# Recognition of a glyoxalase-family protein by a nanobody

The target was a member of the glyoxalase/bleomycin resistance protein/dioxygenase superfamily, and the sequence used may represent one domain of it.

Target sequence: MTIRRVVPDIRCDDLDGSRRFYGLLGFVEVMNLGWVTTLASPSNPTAQLTLMGEDATAAVHPDMSIEVDDVDAVYATVVAAGAEIVHPLQDEEWGVRRFFVRDPNGQVVNVVGHL

Its site consisted of β-strands and adjoining loops, with a mixture of aliphatic, aromatic and polar side chains. The binder was a 120-residue nanobody.

Starting sequence: EVQLVESGGGLVQAGGSLRLSCAASGFTISNSAIYWYRQAPGKEREWVAAISNGGSTYYADSVKGRFTISRDNSKNTVYLQMNSLKPEDTAVYYCNVWPYLSPYGSEQYWGQGTQVTVSS

This is the structural model for those sequences.
Amino acid sequence: MTIRRVVPDIRCDDLDGSRRFYGLLGFVEVMNLGWVTTLASPSNPTAQLTLMGEDATAAVHPDMSIEVDDVDAVYATVVAAGAEIVHPLQDEEWGVRRFFVRDPNGQVVNVVGHL
Amino acid sequence: EVQLVESGGGLVQAGGSLRLSCAASGFTISNSAIYWYRQAPGKEREWVAAISNGGSTYYADSVKGRFTISRDNSKNTVYLQMNSLKPEDTAVYYCNVWPYLSPYGSEQYWGQGTQVTVSS
Repeated sequence: MTIRRVVPDIRCDDLDGSRRFYGLLGFVEVMNLGWVTTLASPSNPTAQLTLMGEDATAAVHPDMSIEVDDVDAVYATVVAAGAEIVHPLQDEEWGVRRFFVRDPNGQVVNVVGHL
Repeated sequence: EVQLVESGGGLVQAGGSLRLSCAASGFTISNSAIYWYRQAPGKEREWVAAISNGGSTYYADSVKGRFTISRDNSKNTVYLQMNSLKPEDTAVYYCNVWPYLSPYGSEQYWGQGTQVTVSS
């Protein structure tokens, strides 16, 4: 099991304003699906963050996403440890398999792999 | 099947120009940024240029003013115009959506690359 990427997920009331703010820091828009926008460093795309509006695909907004190479193995491990699953392990229509889990501090982690 | 195919490489004298193409099939590039990378023999792959889904362009300092990235969404293709080429530009050039992929974005795809050789 390998962590490939860790991405902050930022709930935004003003996506345009947030895009402009992170642009001051050197981020550029690399994807926009309306309710979700990905910003990344142009020189290092793994340095990225997600700006999120209302998410119709989940009941709970994640605070960060962690991309792993084996999402099912991570799921089994966290369930065996008794962690709180707040979005079920499932495939999403945009081509990922994910679940959300709550950490000991109440933060919601989107554990995700690409299909 | 999703593919990225680079073309347009070749041998060119220093000071010359080449235009690289990256043709995508099996997915639509209009919602995604596309990156060009290059890898010289014995070196790590390095970023060269990027173009956002909205058309904004970004360049590594080493190519700024000499290279121009562009996109044609109707042909599902990205281009890299390389002018004033130097021997240091010799590398295999790749277009890529990875590592651009986000937890909410497309799959990662790499092309096979196209060789650019600049002789002095």

Residues are numbered sequentially along each chain, without an antibody numbering scheme, and all substitutions are in the binder. Every structure and effect on binding came from a model's predictions, not from measurement. Each variant was compared with the baseline, the best design up to that point. The first baseline was the starting design, which the model could not place reliably on the target.

## P99D + S102V + Y104F + S106A

These four CDR3 substitutions ranked better than the start and became the baseline. A defined complex emerged, with binder Phe104 against target Ser65 and Val112, and the backbone of binder Ala106 hydrogen-bonded to target His114. Binder Val102 grazed target Leu33 and Trp94, while binder Asp99 had no consistent partner. A less polar loop may have suited this surface, but no substitution was tested alone.

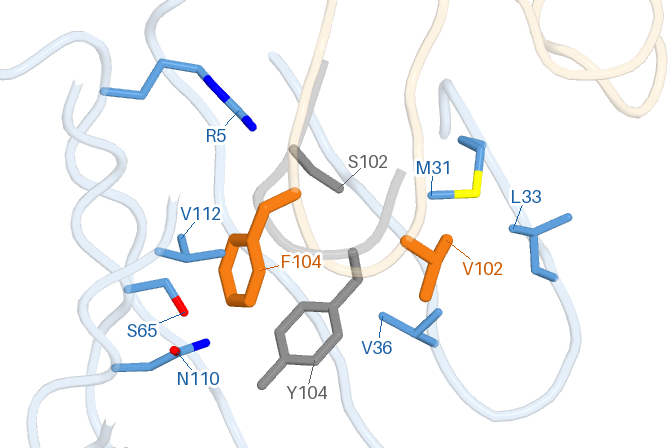
Y104F and S102V near target Leu33, Ser65 and Val112, with old side chains gray, new ones orange and target residues blue. These views use one predicted model apiece and draw its polar contacts as dashes; the description keeps to bonds found in a majority of the models.

## S32N + A50V + Y58R + F104L

Predicted affinity was lower, and the binder could no longer be placed reliably. In the baseline, binder Tyr58 in CDR2 had rested on target Val28, and binder Phe104 on target Ser65 and Val112. Losing both rings was a plausible cause, since binder Ser32 and Ala50 had made no lasting contact.

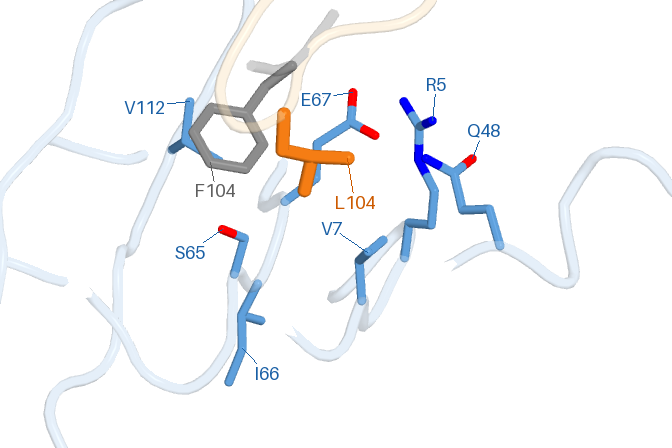
F104L amid target Arg5, Ser65 and Val112.

## N31R

The ranking was essentially unchanged, and the baseline stood. Binder Asn31 in CDR1 had only brushed target Leu33, and arginine found no stable partner, suggesting that this position contributed little.

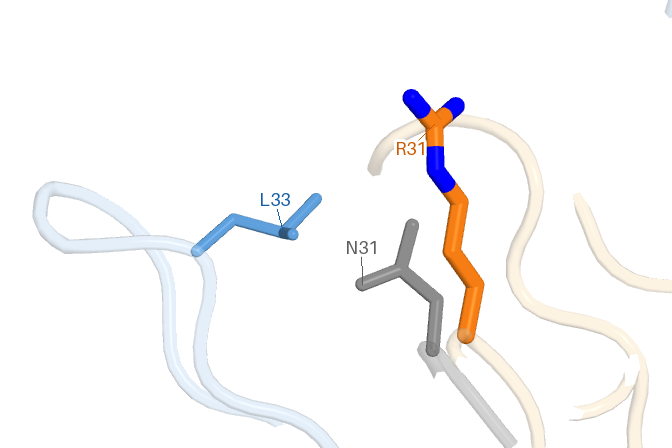
N31R beside target Leu33.

## N53L + Y58I

This CDR2 pair ranked worse. Binder Asn53 had lain against target Met31, with a main-chain hydrogen bond to target Val30 and another bond to the backbone of target Asn32. Leucine kept only a nonpolar contact with Val30, which binder Ala33 and Ser52 no longer touched. Binder Ile58 met target Pro42 instead of Val28. Greasy contacts apparently did not compensate for the lost pairing along the target strand.

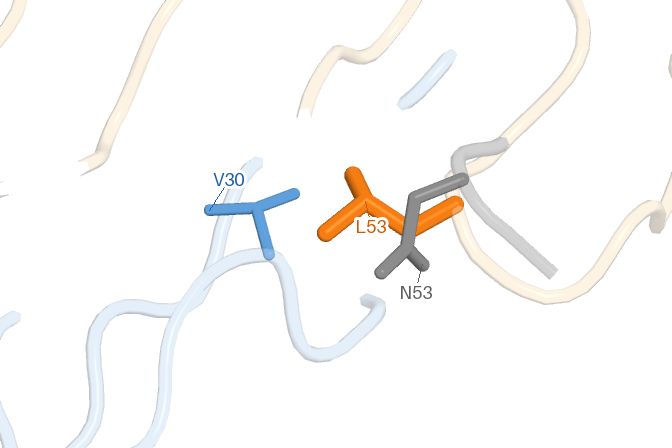
N53L near target Val30, with the old binder superimposed on the new pose.

## Y35V + W98A + Y100Q + G105S

Predicted affinity fell sharply, and no dependable complex remained. Three aromatic contacts had been removed together: binder Tyr35 with target Pro42 and Pro45, binder Trp98 with target Pro45 and Thr46, and binder Tyr100 with target Val30, Met31 and Thr38. Flat rings stack well against proline, and the smaller replacements probably could not cover these surfaces. Binder Gly105 had been only marginally involved.

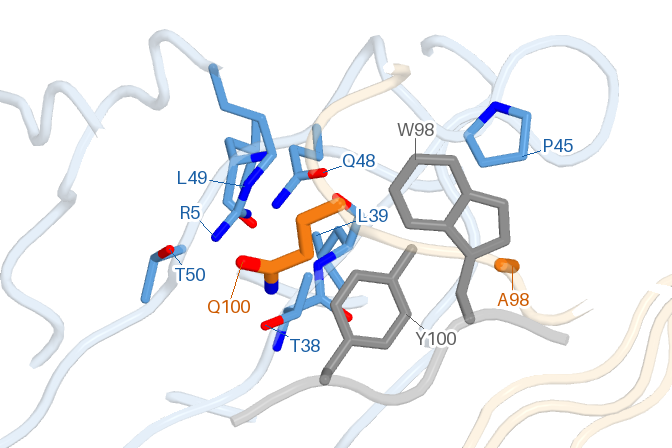
Y100Q and W98A near target Thr38, Pro45 and Gln48, with the variant overlaid on the earlier pose.

## A33V + Y58S

The variant ranked far worse and had no trustworthy binding mode. Binder Ala33 in CDR1 had touched target Val30, where a branched valine may have been too bulky. Serine at binder position 58 also removed the ring covering target Val28. Either change could have been responsible.

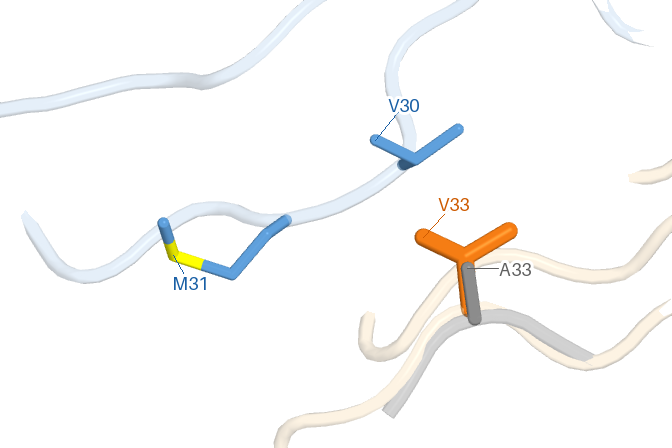
A33V near target Val30 and Met31, with the variant overlaid on the earlier pose.

## S52K + V102A + P103R + F104Y

Much lower predicted affinity accompanied an uncertain placement. Binder Ser52 and Pro103 had contacted target Val30 and Trp94, respectively, and long, charged replacements were probably poor matches for these nonpolar partners. The other two substitutions trimmed one CDR3 side chain and added a hydroxyl to another, with effects that could not be separated.

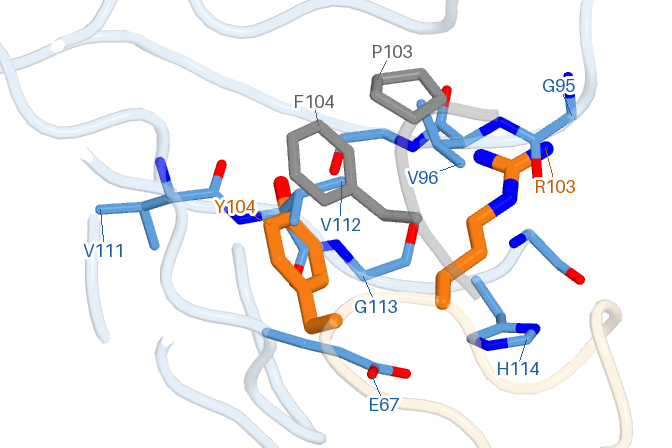
F104Y and P103R near target Val96, Val112 and His114, with the variant overlaid on the earlier pose.

## Y58F

Removing this hydroxyl left the ranking about level, so tyrosine was retained. Binder Phe58 still covered target Val28 and also reached Pro42, with some rearrangement of neighboring CDR2 contacts. In this baseline, the hydroxyl appeared dispensable as long as the ring remained.

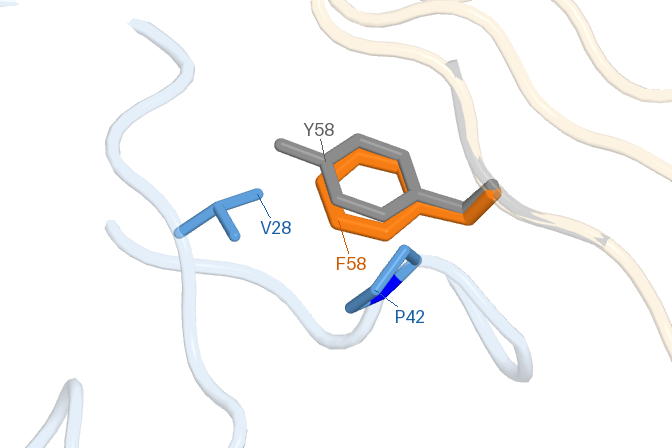
Y58F near target Val28 and Pro42, with the old binder superimposed on the new pose.

## Y100Q + F104E

The double substitution ranked worse, with no well-defined complex. Both CDR3 rings gave way to polar side chains, taking away cover from target Met31 and Val112 and their neighbors. Glutamate may also have been costly to bury beside that valine.

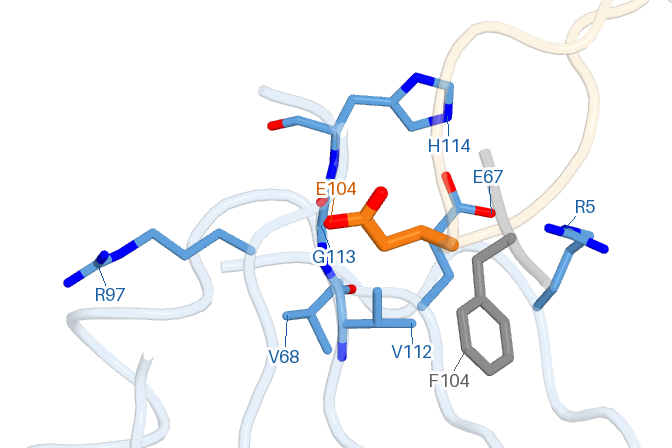
F104E near target Arg5, Glu67 and Val112, with the variant overlaid on the earlier pose.

## L101K

Predicted affinity rose, and this CDR3 variant became the baseline. Neither leucine nor lysine held a contact with the target, so the effect seemed indirect. Binder Tyr100 left target Val30 and gained a hydrogen bond to Gln48. Target His114 gained a contact with binder Val102 and a hydrogen bond with binder Glu107. Lysine, well suited to solvent, may have favored a slightly different loop conformation.

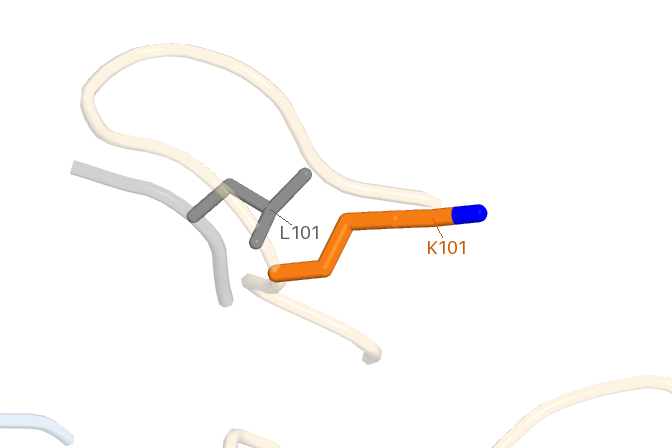
L101K, with no target residue close enough to be drawn.

## Y58K + P103F

This pair ranked far worse, and the pose shifted. In the new baseline, binder Pro103 had nestled among target Leu33, Trp35, Val36 and Trp94. Phenylalanine kept only Trp94 of these and reached target Met52, perhaps because it did not fit the same hollow. Binder Lys58 still touched target Val28 but lacked the hydrogen bond that tyrosine had by then formed with the backbone of target Glu29.

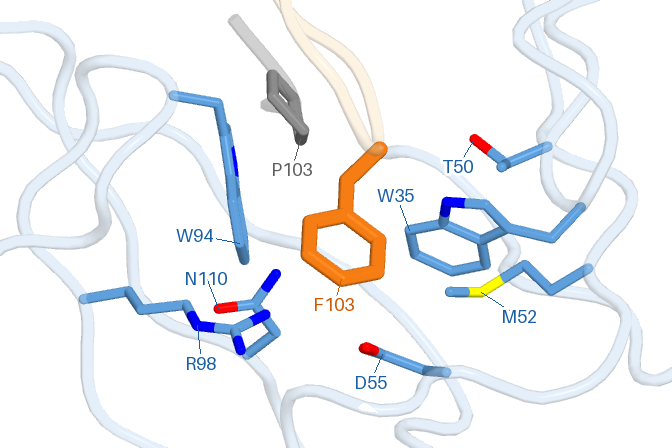
P103F near target Trp35, Met52 and Trp94, with the old binder superimposed on the new pose.

## N31E + N53D + Y58F + Y100F

Predicted affinity was far lower. Binder Asp53 touched target Val30 but made neither of asparagine's hydrogen bonds; its carboxylate cannot donate one as an amide can. Binder Phe58 and Phe100 kept their nonpolar contacts while losing the bonds to target Glu29 and Gln48, respectively. Binder Glu31 lost touch with target Leu33. Changes that largely preserved shape thus seemed to have dismantled a polar network.

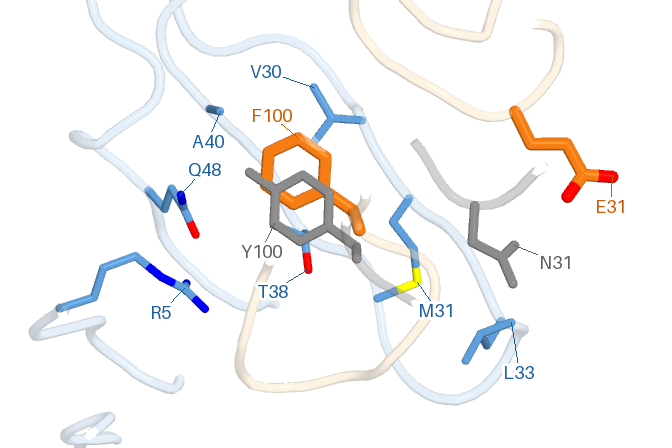
Y100F and N31E near target Met31, Leu33, Thr38 and Gln48.

## S52G + Y58F + N96D + V102I

The ranking dropped steeply. Binder Gly52 scarcely reached target Val30, and binder Phe58 again lacked the bond to Glu29. Binder Ile102 exchanged target Gly95 and Val96 for Trp94, while binder Asp96 remained peripheral. Binder Tyr100, Pro103 and Phe104 each lost an interaction as well, suggesting that CDR3 sat less snugly.

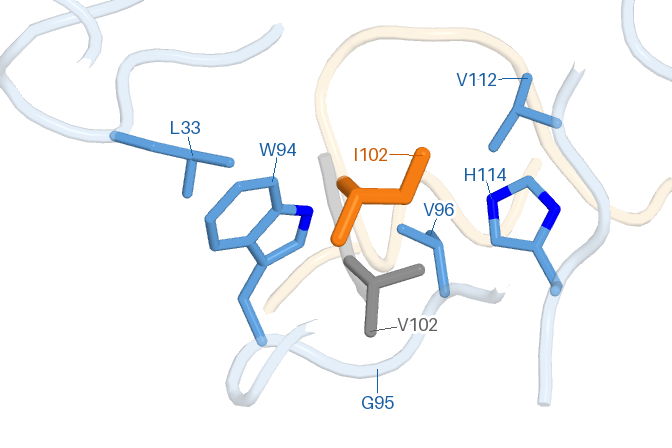
V102I among target Trp94, Gly95, Val96 and His114.

## W98L + V102T + P103V + F104Y

This CDR3 variant ranked far below the baseline. Binder Leu98 lost target Thr46, binder Thr102 lost target Gly95 and His114, and binder Val103 retained only target Val36. Binder Phe104 had lain among target Trp35, Met52, Trp94 and Val112, with its backbone bonded to target Arg5. Tyrosine kept only Met52 of these and met more polar target residues, including Asp9, Ser65 and Asn110. The loop appeared to have slipped from its hydrophobic seat.

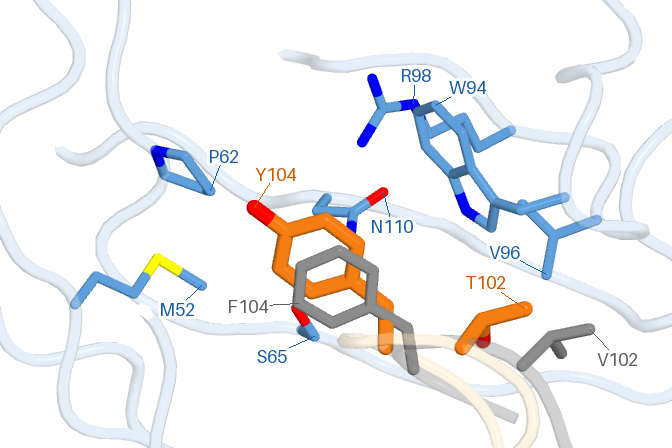
F104Y and V102T near target Met52, Ser65, Trp94 and Asn110.

## N53M + P103V

A large fall in predicted affinity followed. Binder Met53 preserved the main-chain bond to target Val30 and the contact with Met31, but not the bond to Asn32. Binder Val103 again touched only target Val36, and binder Phe104 lost target Trp35. Proline's compact, rigid ring may have both filled the hollow and positioned its neighbor, although the two substitutions were not tested separately.

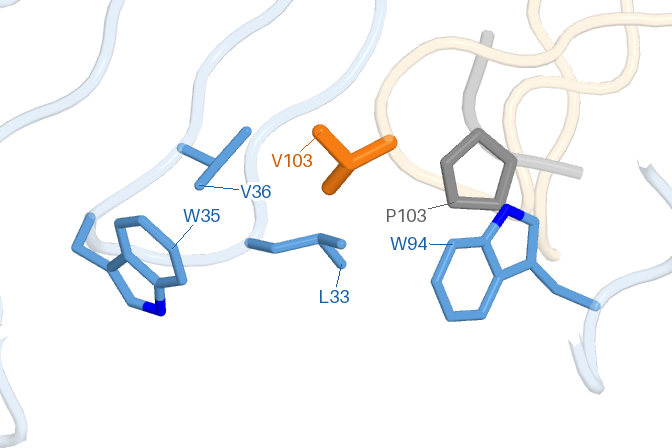
P103V among target Leu33, Trp35, Val36 and Trp94.

## N96H + G105L

These CDR3 substitutions ranked far better and were kept. Where binder Gly105 had only skimmed the surface, leucine lay against target Glu67, Val96, Val112, Gly113 and His114. Binder His96, like asparagine, merely grazed target Pro45. The new hydrophobic burial was the likelier source of the gain, though it was not isolated. The improvement came even though binder Val102 lost target Gly95 and His114 and binder Glu107 approached the like-charged target Glu67.

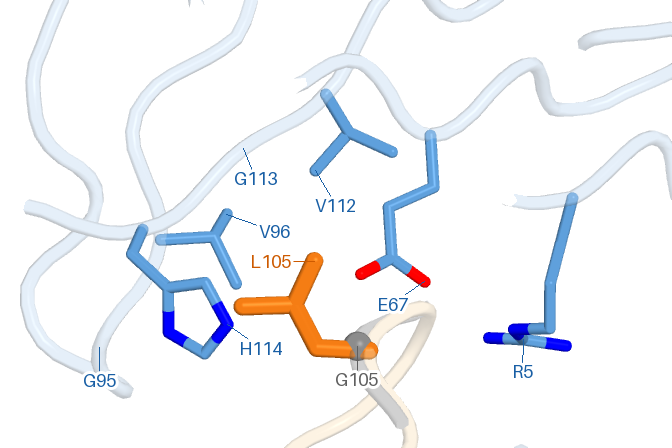
G105L among target Glu67, Val96, Val112 and His114.

## The resulting design and what the target favors

The best design carried N96H + P99D + L101K + S102V + Y104F + G105L + S106A, all in CDR3. It ranked far better than the start, and its interface was predicted with confidence.

Final sequence: EVQLVESGGGLVQAGGSLRLSCAASGFTISNSAIYWYRQAPGKEREWVAAISNGGSTYYADSVKGRFTISRDNSKNTVYLQMNSLKPEDTAVYYCHVWDYKVPFLAEQYWGQGTQVTVSS

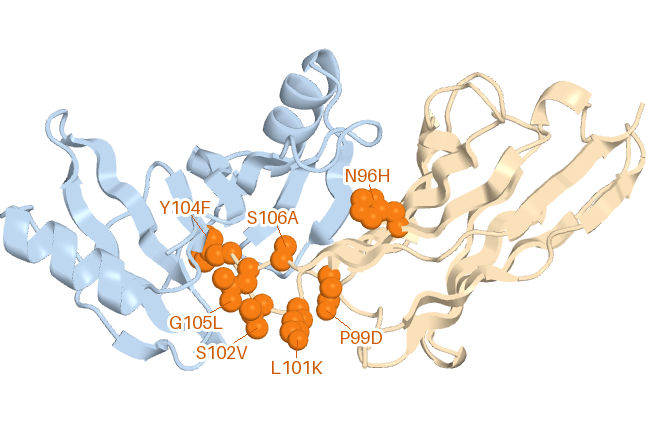
The final complex, with the target pale blue, the binder pale orange and side chains that differ from the start shown as orange spheres.

The predictions favored a nonpolar stretch of CDR3 fitted closely to the target. Binder Val102 met target Val96, and binder Pro103 occupied the hollow lined by target Leu33, Trp35, Val36 and Trp94. Binder Phe104 and Leu105 extended this cover over target Met52 and Val112. Lysine was preferred to leucine at binder position 101, which lay clear of the target.

Aromatic residues were favored around this core: binder Tyr35 and Trp98 at the target loop bearing Pro42 and Pro45, a ring at binder position 58 over target Val28, and binder Tyr100 against target Met31 and Thr38. Small side chains at binder positions 33 and 52 lay against target Val30. Polar anchors completed the modelled interface, with binder Asn53 bonded to the backbone of target Val30 and Asn32, binder Tyr100 bonded to target Gln48, and binder Glu107 forming a salt bridge with target Arg4.

The predictions disfavored variants that stripped away the aromatic rings, put charges against nonpolar patches, or replaced binder Asn53 or Pro103. Most such changes came in combinations, so the evidence was stronger for this overall pattern than for any single position.